Student: The target is bacterial elongation factor P, with this sequence: MQKFIGIGQKGQAFARVKLRRLLTGTRVEKTFKSTDSAEGADVADMNLTFLYSDGEFWHFMNNTTFEQLAADEKAVGDNAKWLLDQAECIVTLWNGQPISVTPPNFVELEVVETDPGLKGDTAGTGGKPATLSTGAVVKVPLFVQIGEVIKVDTRSGEYVSRVK

The starting antibody Fv is: VH: EVQLVESGGGLVKPGGSLKLSCTASGFTFRIRSMSWVRQTPEKRLEWVAFISYSGKVTYYPDTVKGRFTISRDNAENTLYLQMSSLKSEDTAIYYCARNYGMEFEYWGLGTTLTVSS VL: DIQMTQSPSSLSASLGGRVTITCKASQDIYNYLAWYQHKPGKGPRLLIHYANTLQPGIPSRFSGSGSGRDYSFSISNLEPEDVATYYCLQSYFQYSFGAGTKLELK

Computed backbone of the complex, before any changes:
């Protein structure tokens, strides 16, 4: 990934960004040759496969180059709750460092905790909270049970359907 | 108990072909990436092939690329390695391995390939 | 390709002792370094991944450390079952094993 931070000549400071070679060096070198524009070198998006988390880092594999990289909590943010092993994500890099992780638009996650959905809930909303295998909490229809896999829209955080 | 059982090794002449199999049990095969790793007569370990859980992503080192094909049958819990254009330097014990992340978490006992005239 | 230089090639040590094995990578591998134990007639066994994280069920007398290009693996309180060949593996870009270290007891 290439990064450029530039400030104009009228008293503004010019920051020079150190370019970092990725294991996908051939791809980065091609982008580097075309970066006469400061804007074109600042940020790169990479399609990566989520592998696992150790609680401190989230580890990804580049499906094209077969290389690994790690994103920290700042980069993953609230999206950690949508990351299932083998999920294909977009990871945004700044100066070779992950700064953002975008999960797939839809994920299929197992319900690990929810109420039985009995009549008598005071809300009258027609739904109940369910805790998913990643720790995410999603409102689901009352018929959804522990052990079921559900499809969720990660952009809205909403239940879509059950998965058989 | 996780079990990985390799089979199909044998003696092959240079230029020949052979297909290895690995039968998996004791875990959900279709959700795990798998690999082949070999040990040469000099006791060096060399990665041979990687396949993602779905089979859509495969990787090979340059030493075998174009000659070896990793594949899987998730309905039969079986991993394969199709080898062609075999060379004497392909002589090795071939291990089937289950990945965790990129690491080789569990290995089978291996099957021996000898490439000799 | 990333080359892994593993040292020493063999070791001899006493029961209850401590040994240290090193691996040096030809470039930074960002802690994507694992340690394997291999005994004849069995498949290798993963001991440590991501430089210093013990696999479940591995005794705490095994340890890993290091960063960048330089990594170390230690066994304390050596036991007879530790007789084996030990390998490092980088997985930062593809895979490269070290040449191995054969451990024997005196």

Tutor: All the structures and changes in binding we discuss are computed, not measured.

Student: Numbering each chain sequentially, with H: for heavy, L: for light and no prefix for the target, what does H:Tyr100→Leu do?

Tutor: H:Tyr100, in CDR-H3, rests against the target's Tyr52. With leucine, the design ranks worse than the start. It has no reliable modelled pose, so the cause is unclear, though the smaller side chain may give less support in these surroundings.

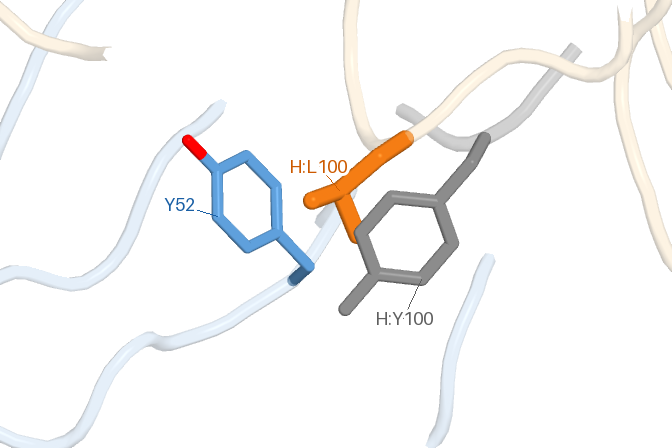
H:Tyr100→Leu beside Tyr52, with the old side chain gray, the new one orange and the target's residues blue. In every panel, a dashed line is a polar contact in that particular model; a bond that most other predictions lack is treated as absent in the text.

Student: What about H:Tyr53→Thr?

Tutor: This CDR-H2 tyrosine lies against Gln86. The ranking is essentially unchanged, so the starting design remains the running best. Threonine reaches Gln86 too, which suggests that this contact does not need a large ring.

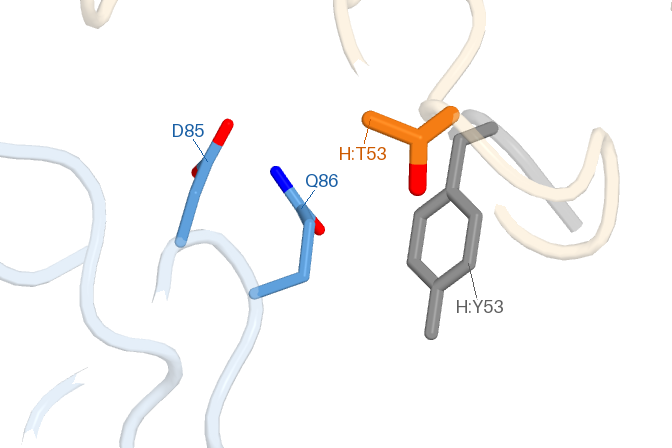
H:Tyr53→Thr with the target's Asp85 and Gln86.

Student: And H:Met102→Ile?

Tutor: The methionine, in CDR-H3, nestles among Leu51, Met61, Phe66 and Gln68, a largely hydrophobic patch. Isoleucine is computed to be unfavorable, and its design cannot be placed with confidence. Both residues are nonpolar, but isoleucine is shorter and branches near the backbone, so it may fit less well than a flexible methionine.

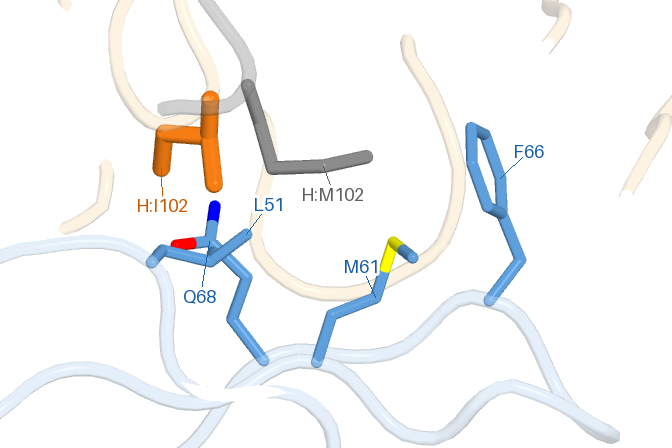
H:Met102→Ile, laid onto the earlier design's pose, with Leu51, Met61, Phe66 and Gln68.

Student: How does L:Thr53→Lys fare?

Tutor: The threonine, in CDR-L2, has no consistent contact with the target. The modelled interface improves, and this becomes the running best. Lysine lies along Asp54 and forms a salt bridge with Glu56, while the framework residue L:His49 gains contact with Tyr52. A long, positive side chain probably suits this acidic loop, which threonine falls short of.

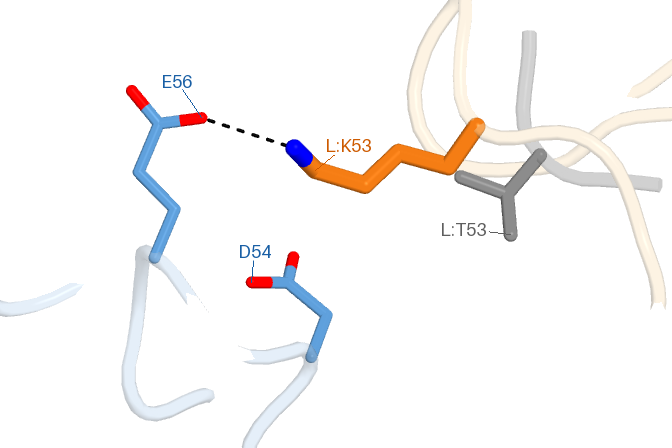
L:Thr53→Lys with the target's Asp54 and Glu56.

Student: What happens with L:Phe93→Lys?

Tutor: This CDR-L3 phenylalanine sits against Glu67. The substitution is predicted to stabilize the complex and is carried forward. Lysine keeps the contact, and its charge plausibly complements the glutamate, although no salt bridge appears in this model.

The heavy chain's contacts shift as well. H:Ser52 meets Gln86, and H:Tyr59 touches Met61 and hydrogen-bonds to Asn63, while H:Trp47, H:Phe50 and H:Met102 lose Phe66. The gain may therefore not be purely local.

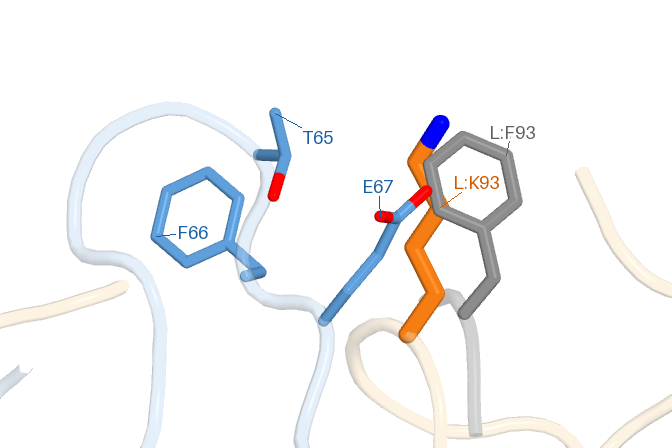
L:Phe93→Lys with the target's Thr65, Phe66 and Glu67.

Student: What do the predictions say about H:Tyr100→Pro/L:Tyr32→Val/L:Tyr92→Asn?

Tutor: H:Tyr100 contacts Tyr52. L:Tyr32, in CDR-L1, lies against His59, Gln68 and Leu69, and hydrogen-bonds to His59 and the backbone of Leu69 and Ala70. L:Tyr92, in CDR-L3, touches Glu67 and Gln68 and shares a backbone hydrogen bond with Gln68.

The design ranks far worse than the running best, and no dependable pose emerges. Valine cannot supply the tyrosine's side-chain hydrogen bonds, and proline may distort CDR-H3, but with the substitutions made together we cannot assign the blame.

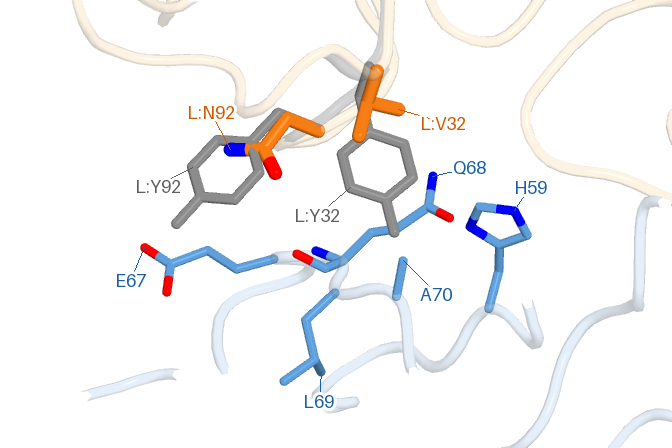
L:Tyr32→Val/L:Tyr92→Asn, laid onto the earlier design's pose, with His59, Glu67, Gln68, Leu69 and Ala70.

Student: What about L:Ser91→Gly?

Tutor: In the running best, this CDR-L3 serine hydrogen-bonds to Gln68 through its backbone. The modelled interface deteriorates sharply. Yet glycine keeps that bond, and L:His49 even gains contact with Asp54, so the contacts do not explain the result. Glycine may leave the loop too flexible.

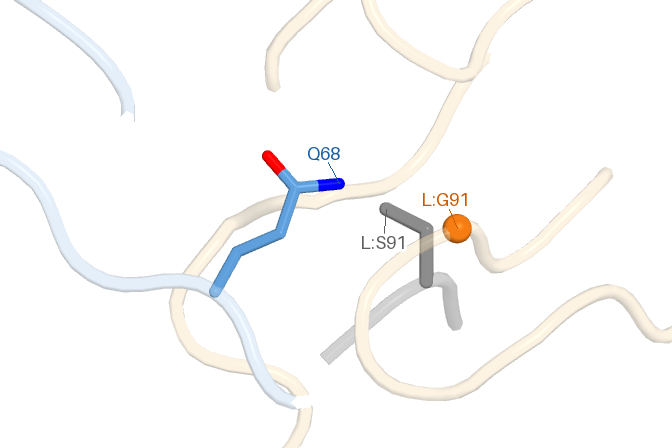
L:Ser91→Gly with the target's Gln68.

Student: And H:Arg30→Leu?

Tutor: The arginine, in CDR-H1, only grazes Glu110. Leucine is expected to hurt, so arginine stays. The new side chain makes no lasting contact with the target. Even a loosely placed positive charge probably contributes some attraction to the glutamate, which leucine cannot offer.

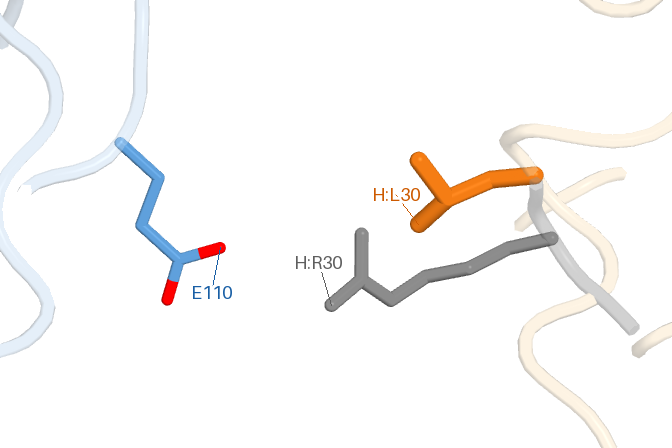
H:Arg30→Leu with the target's Glu110.

Student: How does L:Tyr92→Ser compare?

Tutor: This is the tyrosine that touches Glu67 and Gln68 and pairs with the Gln68 backbone. The design ranks about level with the running best, which stays in place. Serine loses the packing but preserves the backbone bond, so the ring seems dispensable.

Elsewhere, H:Trp47 and H:Phe50 regain Phe66, H:Ser52 leaves Gln86, and H:Tyr59 leaves Met61 and switches its hydrogen bond to the backbone of Asn63.

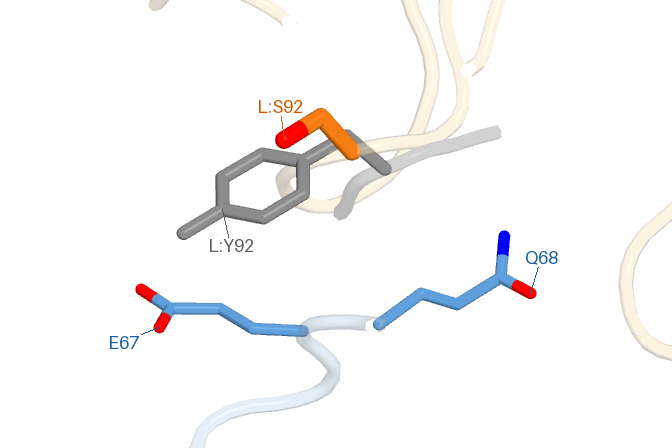
L:Tyr92→Ser with the target's Glu67 and Gln68.

Student: And L:Tyr92→Glu, at the same position?

Tutor: It replaces the same ring beside Glu67 and Gln68, and is predicted to destabilize the complex severely. The pose is too uncertain to read contacts from. Since serine is tolerated, losing the ring is an unlikely explanation. More probably, a negative charge is repelled by Glu67.

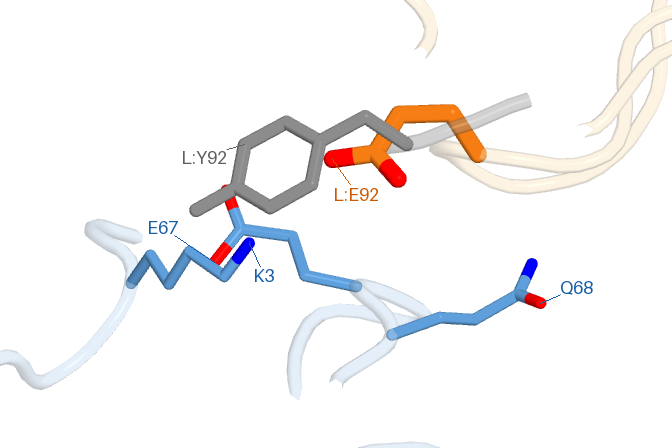
L:Tyr92→Glu with the target's Lys3, Glu67 and Gln68.

Student: What does H:Tyr100→Leu do now, with L:Lys53 and L:Lys93 present?

Tutor: The tyrosine still rests against Tyr52. This time the design ranks better and becomes the running best. Leucine keeps the Tyr52 contact, so a nonaromatic side chain can serve here. The contacts do not explain the reversal, but perhaps the lysines anchor the complex enough for leucine to settle in. A substitution's predicted effect can depend on the rest of the design.

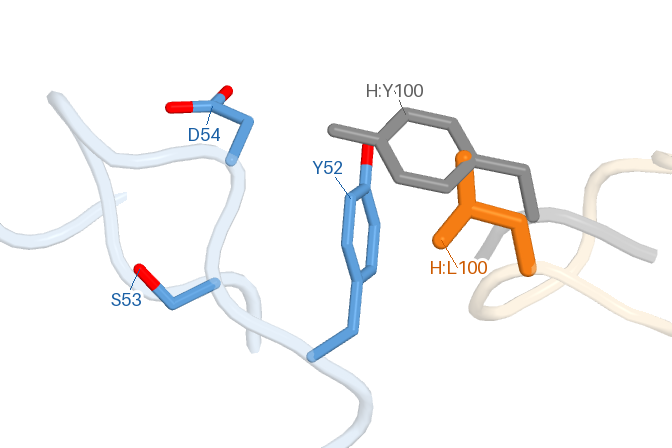
H:Tyr100→Leu with the target's Tyr52, Ser53 and Asp54.

Student: What comes of L:Tyr32→Phe?

Tutor: The tyrosine lies against His59, Gln68 and Leu69, with hydrogen bonds to His59 and the backbone of Leu69 and Ala70. Phenylalanine is computed to be strongly unfavorable. Its ring touches the same residues, but the hydrogen bonds vanish. Since only the hydroxyl is removed, those bonds very likely account for much of this position's value.

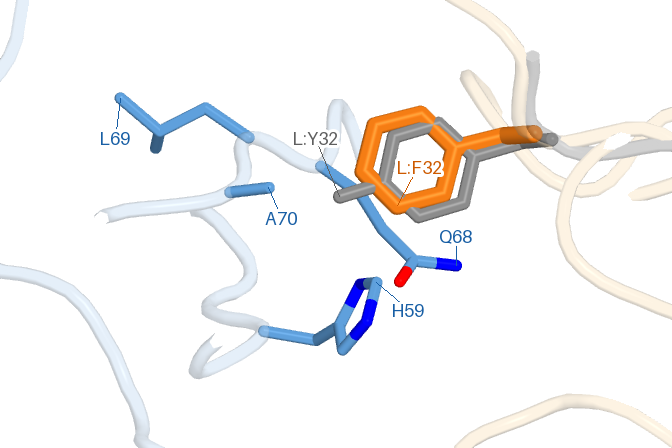
L:Tyr32→Phe with the target's His59, Gln68, Leu69 and Ala70.

Student: What about H:Val57→Lys/H:Glu103→Asn/L:Gln94→Gly?

Tutor: H:Val57, in CDR-H2, just brushes Gln86. H:Glu103, in CDR-H3, has no regular partner on the target, and L:Gln94, in CDR-L3, lies against Phe66. Together the substitutions are expected to help, and all are carried forward.

H:Lys57 hydrogen-bonds to Thr49 and Gln86 and forms a salt bridge with Glu88. H:Asn103 lightly touches Tyr52, and L:Gly94 keeps only faint contact with Phe66. In addition, L:Ser91 gains a side-chain hydrogen bond to Gln68, and L:Lys93 a salt bridge with Glu67. Adding a positive charge and removing a negative one plausibly suits this acidic surface, but no design separates the contributions.

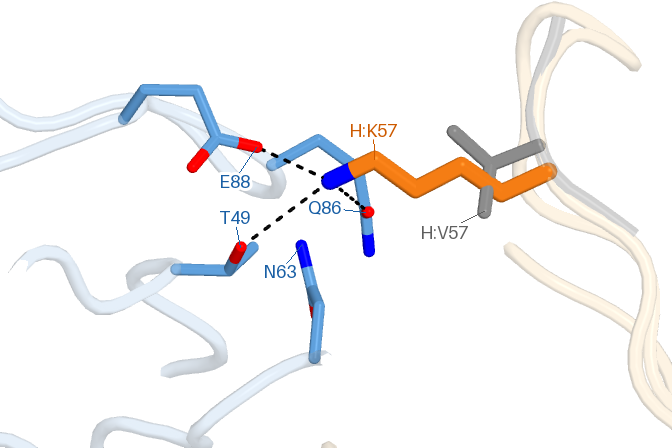
H:Val57→Lys with the target's Thr49, Asn63, Gln86 and Glu88.

Student: How does H:Gly101→Phe fare?

Tutor: This CDR-H3 glycine makes only glancing contact with Leu51 and Tyr52. The design ranks far below the running best. Phenylalanine reaches Tyr52, Ser53 and Asp54, and H:Met102 also meets Tyr52. However, H:Arg30 loses its salt bridge with Glu110, H:Ser33 its hydrogen bond to Asp85, and H:Tyr53 its contact with Gln86. The added side chain seems to push the heavy chain out of position.

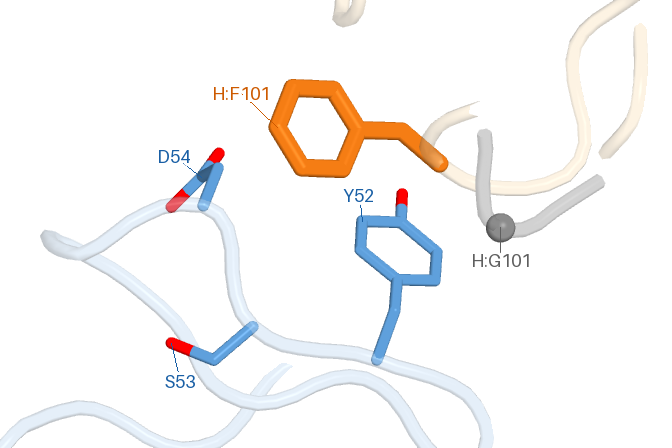
H:Gly101→Phe, with the old binder laid onto the new pose, beside Tyr52, Ser53 and Asp54.

Student: And H:Gly101→Ala?

Tutor: Here a methyl group is added where glycine skims Leu51 and Tyr52. The modelled interface again deteriorates greatly. Alanine presses against both residues, while L:His49 loses its contact with Tyr52. With both a small and a large side chain ranking poorly, the loop probably needs glycine's close approach or its unusual backbone freedom. Extra contact need not mean a better fit.

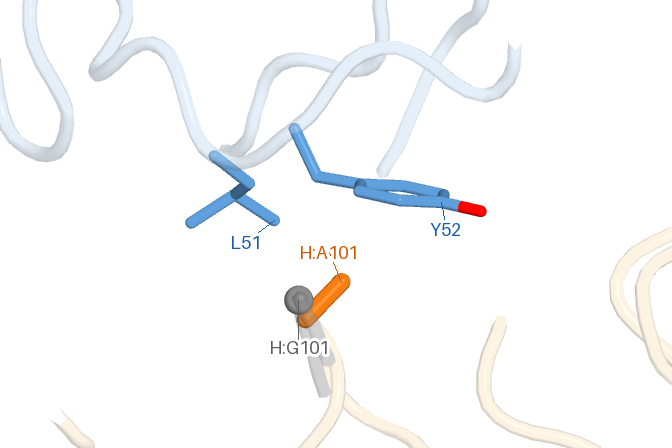
H:Gly101→Ala with the target's Leu51 and Tyr52.

Student: Which design is best overall?

Tutor: The one carrying H:Val57→Lys/H:Tyr100→Leu/H:Glu103→Asn/L:Thr53→Lys/L:Phe93→Lys/L:Gln94→Gly. It ranks far better than the start, and its interface is predicted with confidence.

Its sequence is: VH: EVQLVESGGGLVKPGGSLKLSCTASGFTFRIRSMSWVRQTPEKRLEWVAFISYSGKKTYYPDTVKGRFTISRDNAENTLYLQMSSLKSEDTAIYYCARNLGMNFEYWGLGTTLTVSS VL: DIQMTQSPSSLSASLGGRVTITCKASQDIYNYLAWYQHKPGKGPRLLIHYANKLQPGIPSRFSGSGSGRDYSFSISNLEPEDVATYYCLQSYKGYSFGAGTKLELK

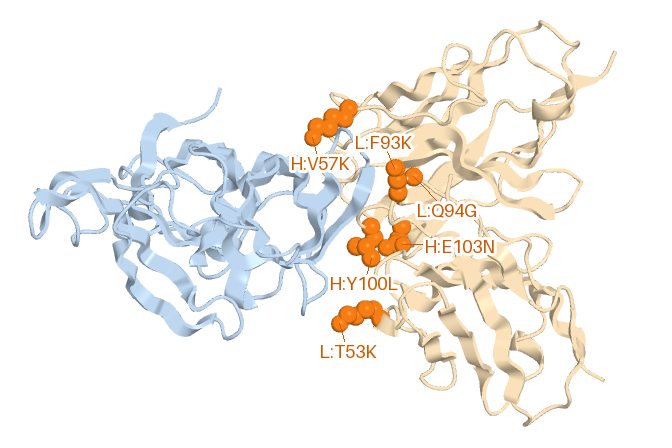
The final complex, with the target pale blue, the binder pale orange and side chains that differ from the start as orange spheres.

Student: So what does this target want from a binder?

Tutor: The predictions favor a closely fitted core surrounded by positive charges. In the core, they favor tyrosine at L:32, with its hydroxyl bonding to the target, flexible methionine at H:102 against Leu51 and Met61, and serine at L:91 beside Gln68. Glycine is preferred at H:101, and leucine at H:100 suits Tyr52 once the light-chain lysines are present.

Around that core, they favor L:Lys53 by Asp54 and Glu56, L:Lys93 by Glu67 and H:Arg30 by Glu110. H:Lys57 by Glu88 fits the pattern, though it is never tested alone. H:53 and L:92 each tolerate a small, neutral polar residue.

They argue against a negative charge at L:92, a side chain at H:101, isoleucine at H:102, glycine at L:91, and removing either the charge at H:30 or the hydroxyl at L:32.